# Mutating an antibody Fv against a thiol:disulfide interchange protein

Target, a thiol:disulfide interchange protein from an Oceanospirillaceae bacterium: MESNKMMKTILKLAVIWLMPLTAIAAEYEAGTHYKVLDRPIKSNSDAIIVNEFFGYSCPHCNAFVPALHNWSKQQSDSVRLVEVPVTFGRSWENYAKAYYIGLQLGILEQTHDAMYNAVHVEKRRILSKKALGKFFAEQGVSEADFENAYNSFDLQNKLRQGKNLTVRAKITSVPSMLVNGKYMVDINMAGSPEGMLAVVDYLVAQEQAK

Starting Fv: VH: EVQLQQSGPELVKPGASVKMSCKASGYTLTFYIMHWVKQKPGQGLEWIGYINPLLGNTKYNEKFKGKATLTSDKSSSTAYMELSSLTSEDSAVYYCARGNAMDYWGQGTLVTVSA VL: DIVMTQSPATLSVTPGDRVSLSCRASQSIDDWLHWYRQKSHESPRLLIKYATELESGIPSRFSGSGSGSDFTLSINSVEPEDVGVYYCQNVKDPPFTFGSGTKLEIK

Predicted starting complex, target first:
Amino acid sequence: MESNKMMKTILKLAVIWLMPLTAIAAEYEAGTHYKVLDRPIKSNSDAIIVNEFFGYSCPHCNAFVPALHNWSKQQSDSVRLVEVPVTFGRSWENYAKAYYIGLQLGILEQTHDAMYNAVHVEKRRILSKKALGKFFAEQGVSEADFENAYNSFDLQNKLRQGKNLTVRAKITSVPSMLVNGKYMVDINMAGSPEGMLAVVDYLVAQEQAK
Amino acid sequence: EVQLQQSGPELVKPGASVKMSCKASGYTLTFYIMHWVKQKPGQGLEWIGYINPLLGNTKYNEKFKGKATLTSDKSSSTAYMELSSLTSEDSAVYYCARGNAMDYWGQGTLVTVSA
Amino acid sequence: DIVMTQSPATLSVTPGDRVSLSCRASQSIDDWLHWYRQKSHESPRLLIKYATELESGIPSRFSGSGSGSDFTLSINSVEPEDVGVYYCQNVKDPPFTFGSGTKLEIK
């Protein structure tokens, strides 16, 4: 009786010790490396949506761009990067408008990197509607097309949707990432931008296996 | 530092074509449109058009449609202008200038059309 | 096309003078106007962008004012190095026309 109980106790302890380890060394833990949202955010897409939360005024976001771009190029068609500009304050909201206007006009590929460059390399302060219009003029956008995009219901809807997603994902710092509406990763939990992408890769793989 | 380095002077015959270059350094070519401007000797400035180097789209002054063709190559960070069917009226200095602010200008390319 | 009319065509001044150069657009261009100086045998140089914004590296003796259709470039104390031709440019709508220029000379 005593030896069988000791054998079962030893087996339980051995199982406990094995559970936190993986053979790959890339296993990450909820609460340590990422957060699990209490209320998952559903999408209408069959793809695994990976959101990056950012702001054009954020120096760490600017520094993260090359790594994120390279990561995105390596993903299969079943994984989509969708960027979300945060609106932590009035100046952040003005930069968020730049993102969505570039998207609406079909020139985001140009304006996304150009805006980061304008803020961080050229040290421009793009803090008003008029300053935004001048930025887009450098991209060849007429005043009329800018005014139409700026005053559009699409812009207002996108700002509202982005703010809603930011709040529901519990985003309080940038850059941060959300995997498939379920798992939030920030720099503090991941230790570095490279670490954040490694955690995201792990979570994407788990979602793909379902 | 931002620089726009233009190709050297051209001496050409009437009816010929010439293609000049504007090489950008110190910034990413595709972040700004590139304007081209004509100045005849002793005269003022005349806007020719612009190109968006990323998208390839152009806007021309109607006066120069059919005369000027704007292109670019982002891999070499260079914008180009070709002038066709040259006449003595095309003898001028031609400038490239960056962005809608035109904050940086090339040094100019002199084109002389001589019979 | 928007016609940009500059006056005077030539302005002869003494160093230290305060001068004003005029530019009129044939229709409203709001503040979408730039000012340039071109010295002899040089490329134009941006002085003032968007009617009133002093370009980085341009001396504070230069200033721009106006909006709509009437614009002014001011030099509050002319220096010998300010000799050249000054151009205004419409940058609101293509064609992005230039004015005919004002030649600034030292007496």

The site is a mostly helical, polar surface. It includes target Gln110, Asp113, Ala114 and Asn117, the lysines Lys130 and Lys134, and a stretch from Ala137 to Glu143. Binder residues are marked VH or VL and numbered sequentially along each chain, not by an antibody scheme.

Every structure here, and every gain, loss or tie, is computed rather than measured. Each trial is compared with the current lead, initially the starting Fv.

## Trial 1: VL Asp30Glu

VL Asp30, in CDR-L1, lies near the like-charged target Glu143. What does lengthening it to glutamate do?

Prediction: The mutation is computed to be strongly unfavorable, and no reliable bound structure emerges. The extra methylene may bring the negative charges closer together. The starting Fv remains the lead.

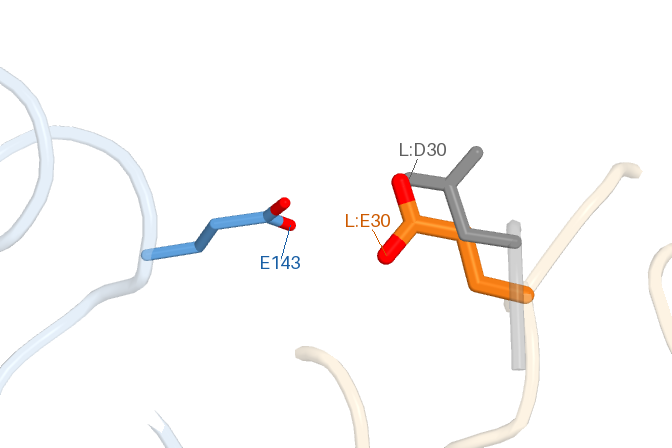
VL Asp30Glu beside target Glu143, with the old side chain gray, the new one orange and target residues blue. The close-ups each come from a single predicted structure, whose polar contacts are dashed; some don't hold up in repeat predictions, and the text doesn't count them.

## Trial 2: VH Leu54Ile and VL Glu53Arg

VH Leu54, in CDR-H2, rests against target Gln110, while VL Glu53, in CDR-L2, forms a salt bridge with target Lys134. How does the Fv respond to a shifted branch and a reversed charge?

Prediction: The pair comes out heavily unfavorable, leaving the binding mode uncertain. Arginine would plausibly repel Lys134, although the isoleucine could also contribute.

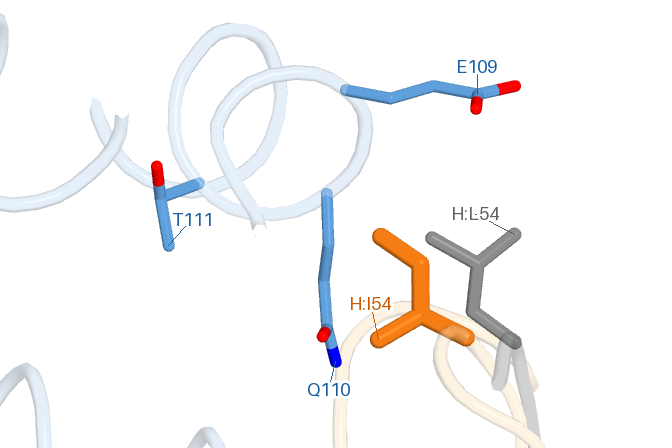
VH Leu54Ile, overlaid on the earlier pose, with target Glu109, Gln110 and Thr111.

## Trial 3: VH Ile33Tyr and VL Asp31Gln

VH Ile33, in CDR-H1, makes a main-chain hydrogen bond with the backbone of target Glu138 and lies against Gln139 and Gly140. VL Asp31 pairs with target Lys130 and Lys134. What follows from enlarging one and neutralizing the other?

Prediction: A large unfavorable effect is computed, with no dependable pose. Tyrosine may crowd the target backbone, and glutamine cannot form salt bridges. Either could be responsible.

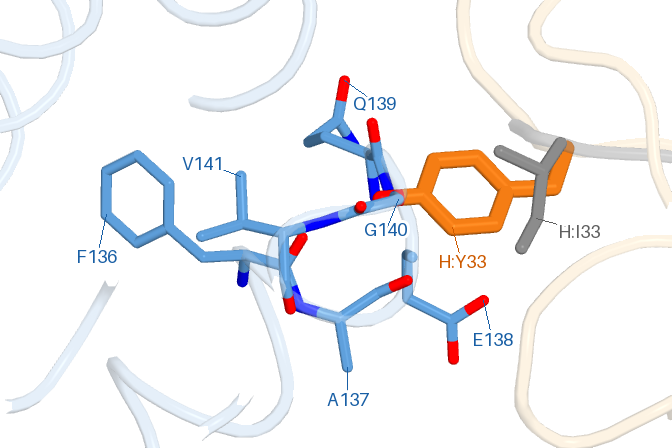
VH Ile33Tyr, overlaid on the earlier pose, with target Phe136 through Val141.

## Trial 4: VL Val91Thr

VL Val91, in CDR-L3, makes no persistent contact with the target. Does exchanging a methyl group for a hydroxyl matter here?

Prediction: This mutation is computed to be strongly favorable, and the variant becomes the current lead. VL Thr91 makes no lasting target contact either, and the backbone hydrogen bond from VH Ala101 to target Glu138 disappears. The contacts do not explain the gain; an effect on loop shape is one possibility.

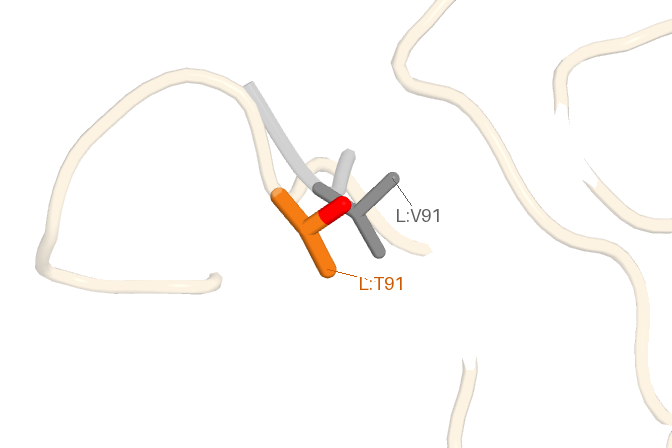
VL Val91Thr, with no target residue close enough to be drawn.

## Trial 5: VH Phe31Leu and VH Arg98Phe

VH Phe31, in CDR-H1, lies across target Asp113, Ala114 and Asn117, and its backbone hydrogen-bonds to Gln139. VH Arg98, in CDR-H3, only grazes target Glu122. How do leucine and phenylalanine fare in their places?

Prediction: Together they are computed to be very unfavorable. VH Leu31 keeps the packing but loses the hydrogen bond, and VH Phe98 has no steady target partner. VL Tyr50 gains a hydrogen bond to target Glu138 and VL Asp30 is no longer close to Glu143, but VH Asn100 loses contact with Ala137 and VL Trp32 with Glu143. These scattered changes suggest that the Fv sits differently, through either mutation or both.

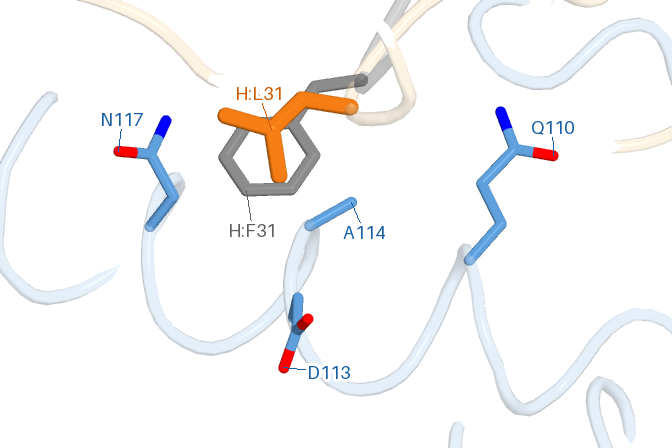
VH Phe31Leu with target Gln110, Asp113, Ala114 and Asn117.

## Trial 6: VH Tyr32Thr and VH Tyr50Asp

VH Tyr32 hydrogen-bonds to target Glu122 and leans on Glu138. VH Tyr50, in CDR-H2, touches target Gly140 and hydrogen-bonds to its backbone. What happens with smaller polar residues at both?

Prediction: The computed result is sharply unfavorable, and the Fv cannot be placed with confidence. Both replacements are probably too short to reach the tyrosines' partners.

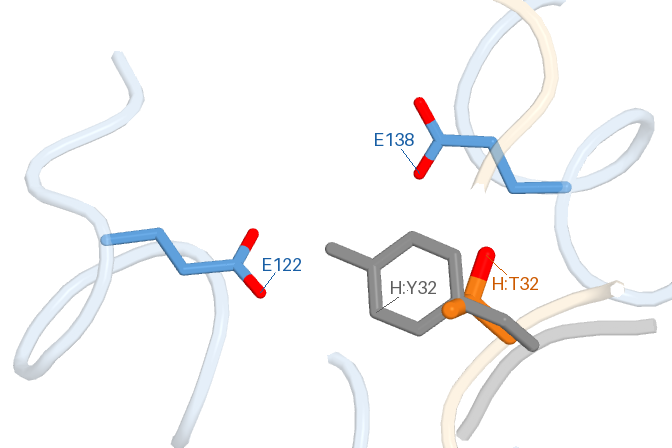
VH Tyr32Thr with target Glu122 and Glu138.

## Trial 7: VH Leu54Tyr

In the current lead, VH Leu54 touches both target Glu109 and Gln110. What does an aromatic ring with a hydroxyl do here?

Prediction: The mutation is computed to be roughly neutral, so the lead stands. VH Tyr54 keeps both contacts and adds a hydrogen bond to Glu109. VL Tyr50 also gains one to target Glu138, while VH Tyr50 stops packing against Gly140. The new bonds may do little more than replace bonds to water.

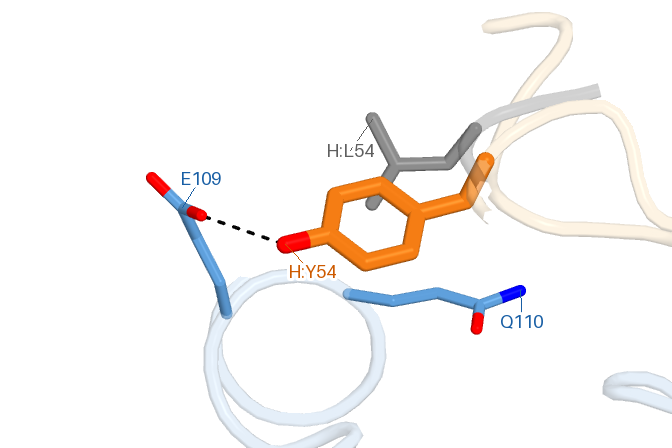
VH Leu54Tyr with target Glu109 and Gln110.

## Trial 8: VH Phe31Pro

VH Phe31 covers target Asp113, Ala114 and Asn117 and binds Gln139 through its backbone. How does proline compare?

Prediction: Proline is computed to be highly unfavorable, with no convincing complex. It offers much less packing surface, lacks a backbone NH and may distort CDR-H1.

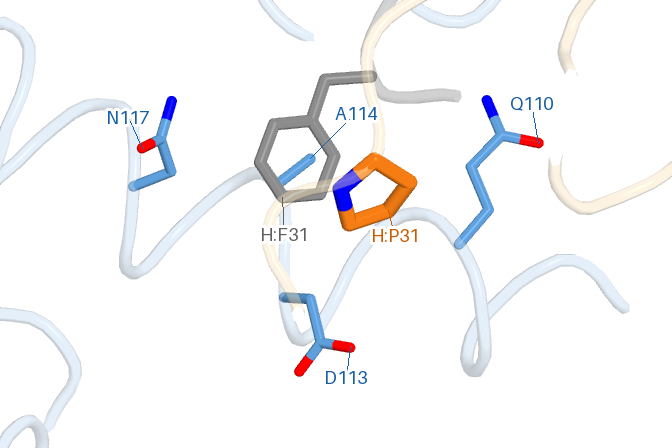
VH Phe31Pro with target Gln110, Asp113, Ala114 and Asn117.

## Trial 9: VH Phe31Asn and VH Ile33Asp

VH Phe31 meets the target helix around Ala114, and VH Ile33 now packs along target Glu138, Gln139 and Gly140. What is the effect of making both polar?

Prediction: The calculation is strongly unfavorable and yields no trustworthy pose. Nonpolar packing is probably lost at both positions, and the aspartate would bring negative charge near Glu138.

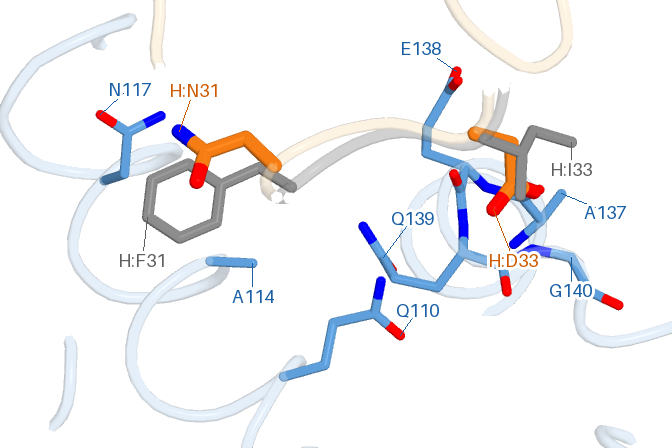
VH Phe31Asn and Ile33Asp, overlaid on the earlier pose, with target Gln110, Ala114, Asn117 and Ala137 through Gly140.

## Trial 10: VH Tyr32Lys and VL Tyr50Arg

VH Tyr32 contacts target Glu122 and Glu138, and VL Tyr50, in CDR-L2, lies against target Lys134. How do positive charges perform here?

Prediction: They are computed to be very unfavorable, and the docking becomes uncertain. Lysine might pair with the glutamates, but it gives up the ring and would sit near target Arg124, while the new arginine may repel Lys134. The two effects cannot be separated.

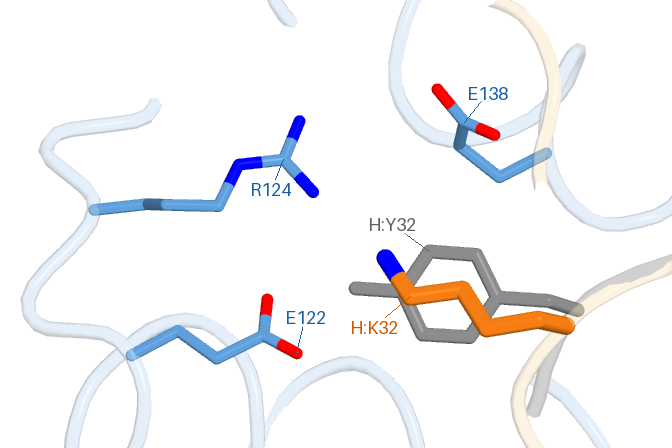
VH Tyr32Lys, overlaid on the earlier pose, with target Glu122, Arg124 and Glu138.

## Trial 11: VH Leu54Phe and VL Leu33Phe

VH Leu54 rests on target Glu109 and Gln110, whereas VL Leu33, in CDR-L1, has no stable target contact. What do two phenylalanines bring?

Prediction: The pair is computed to be favorable and joins VL Val91Thr in the current lead. VH Phe54 touches the same residues, VL Phe33 still has no steady partner on the target, and VH Leu55 loses its packing with target Ile107. The ring at VH 54 may cover its neighbors better, but tyrosine there is neutral, so the gain could also come from VL Phe33 supporting its loop.

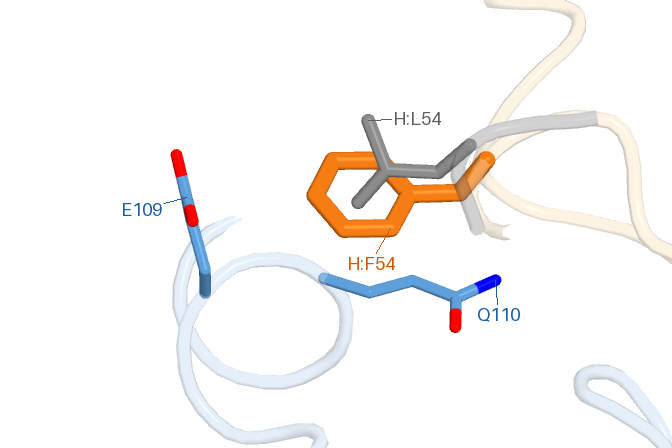
VH Leu54Phe with target Glu109 and Gln110.

## Trial 12: VH Asn100Gln and VL Tyr50Arg

VH Asn100, in CDR-H3, touches target Ala137 and hydrogen-bonds to Glu138 through its backbone. VL Tyr50 lies on target Lys134. How does a longer amide combine with the arginine?

Prediction: A strongly unfavorable result is computed, without a reliable binding mode. Glutamine may be too long, but the arginine also appears in trial 10 and might account for the loss by itself.

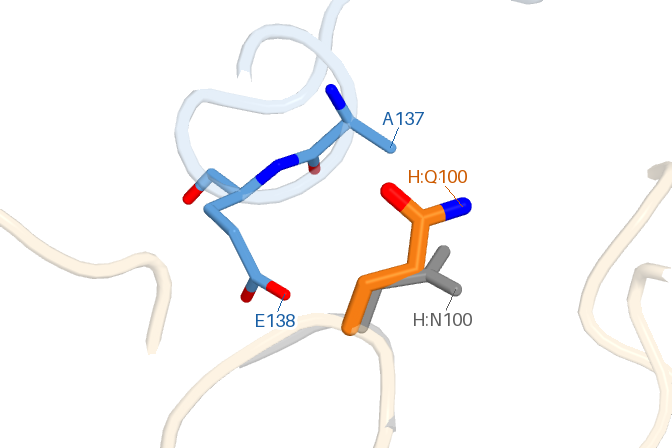
VH Asn100Gln, overlaid on the earlier pose, with target Ala137 and Glu138.

## Trial 13: VH Phe31Ser and VH Leu55Ser

VH Phe31 spans target Asp113, Ala114 and Asn117 and bonds to Gln139, while VH Leu55, in CDR-H2, just brushes target Ile107 and Gln110. What happens when both become serine?

Prediction: The change is computed to be markedly unfavorable. VH Ser31 keeps the backbone hydrogen bond but none of the packing, and VH Ser55 makes no lasting contact. VH Thr30 loses its hydrogen bond to target Gln110, and VH Ile33 no longer packs against Glu138 and Gln139. This suggests that the ring helps seat CDR-H1, though VH Leu55Ser may share responsibility.

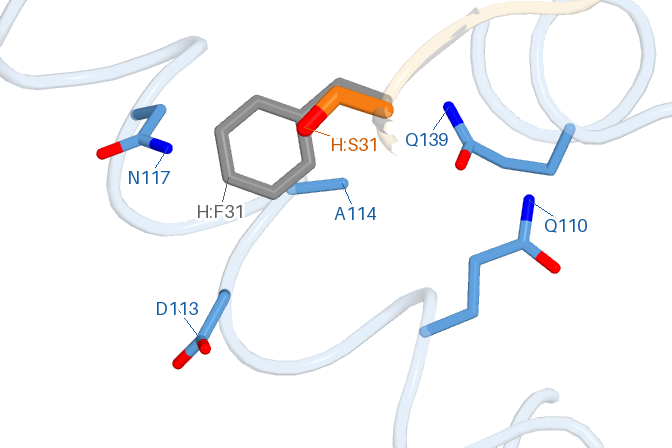
VH Phe31Ser with target Gln110, Asp113, Ala114, Asn117 and Gln139.

## Trial 14: VH Phe31Asp and VH Phe54Ile

VH Phe31 covers the patch around target Asp113, and VH Phe54 lies on target Glu109 and Gln110. How do an acid and a branched aliphatic residue compare with these rings?

Prediction: The variant is computed to be far less favorable, with no credible pose. Aspartate would probably repel Asp113. The isoleucine's share is unclear, since here, as in trial 2, it has a companion mutation.

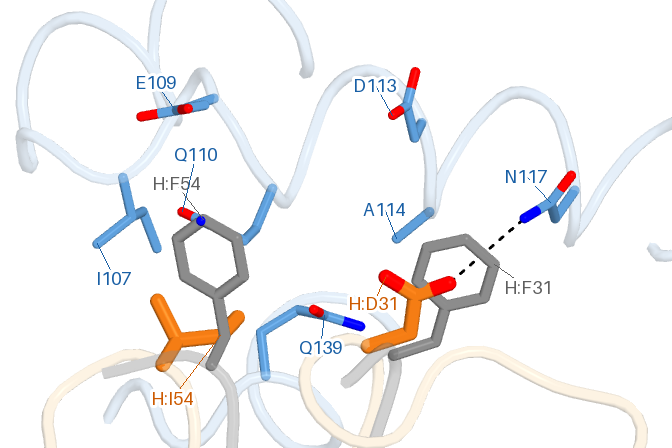
VH Phe31Asp and Phe54Ile, overlaid on the earlier pose, with target Ile107, Glu109, Gln110, Asp113, Ala114, Asn117 and Gln139.

## Trial 15: VH Leu29Phe and VH Asn100Ala

VH Leu29, in CDR-H1, has no persistent target contact. VH Asn100 touches target Ala137 and binds Glu138 through its backbone. What comes of enlarging the first and shrinking the second?

Prediction: The combination is computed to be favorable and becomes the current lead. VH Ala100 keeps the backbone hydrogen bond and packs against both Ala137 and Glu138, while VH Phe29 makes no steady target contact. A methyl group may fit more snugly than an amide, and the phenylalanine may brace CDR-H1, but neither is tested alone.

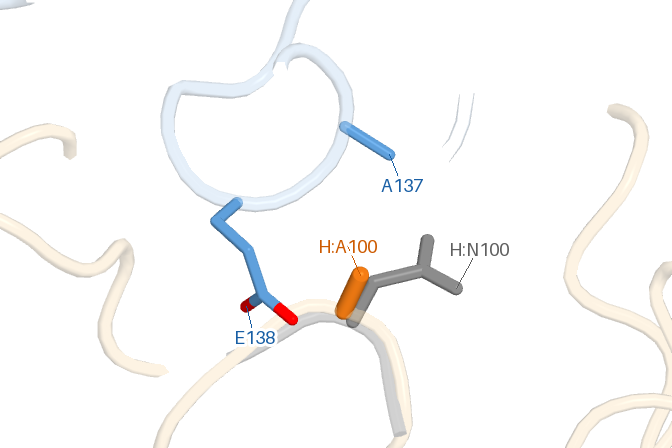
VH Asn100Ala with target Ala137 and Glu138.

## The resulting Fv

The best design overall: VH: EVQLQQSGPELVKPGASVKMSCKASGYTFTFYIMHWVKQKPGQGLEWIGYINPFLGNTKYNEKFKGKATLTSDKSSSTAYMELSSLTSEDSAVYYCARGAAMDYWGQGTLVTVSA VL: DIVMTQSPATLSVTPGDRVSLSCRASQSIDDWFHWYRQKSHESPRLLIKYATELESGIPSRFSGSGSGSDFTLSINSVEPEDVGVYYCQNTKDPPFTFGSGTKLEIK

It carries VH Leu29Phe, Leu54Phe and Asn100Ala, with VL Leu33Phe and Val91Thr. It is computed to be far more favorable than the start, and its interface is modelled with confidence.

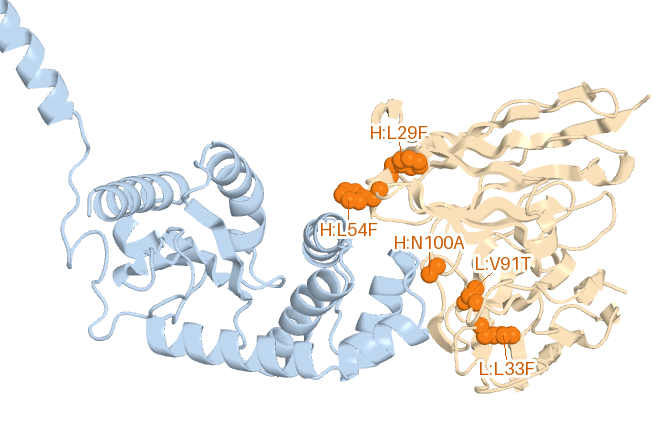
The final complex, with the target pale blue, the binder pale orange and side chains that differ from the start as orange spheres.

## What this target wants from a binder

The predictions favor phenylalanine at VH 31, over target Asp113, Ala114 and Asn117. Every variant replacing it fares much worse, although only proline is tested alone. VH Thr30 and Asn52 hydrogen-bond to target Gln110, and VH 54 accommodates leucine or an aromatic ring alongside.

Around target Ala137 to Gly140, the models favor close packing and backbone hydrogen bonds, supplied by VH Ile33, Tyr50 and a small residue at VH 100. VH Tyr32 reaches target Glu122 and Glu138.

The light chain supplies matching charges: VL Asp31 for target Lys130 and Lys134, VL Glu53 for Lys134, and VL Lys92 for Glu143. VL Trp32 and Tyr50 add aromatic packing against Lys134.

The predictions argue against lengthening the acid at VL 30 and, on evidence from paired mutations, against positive charge near Lys134 or replacing the contacting tyrosines. They also favor some changes without direct target contact, most clearly threonine at VL 91.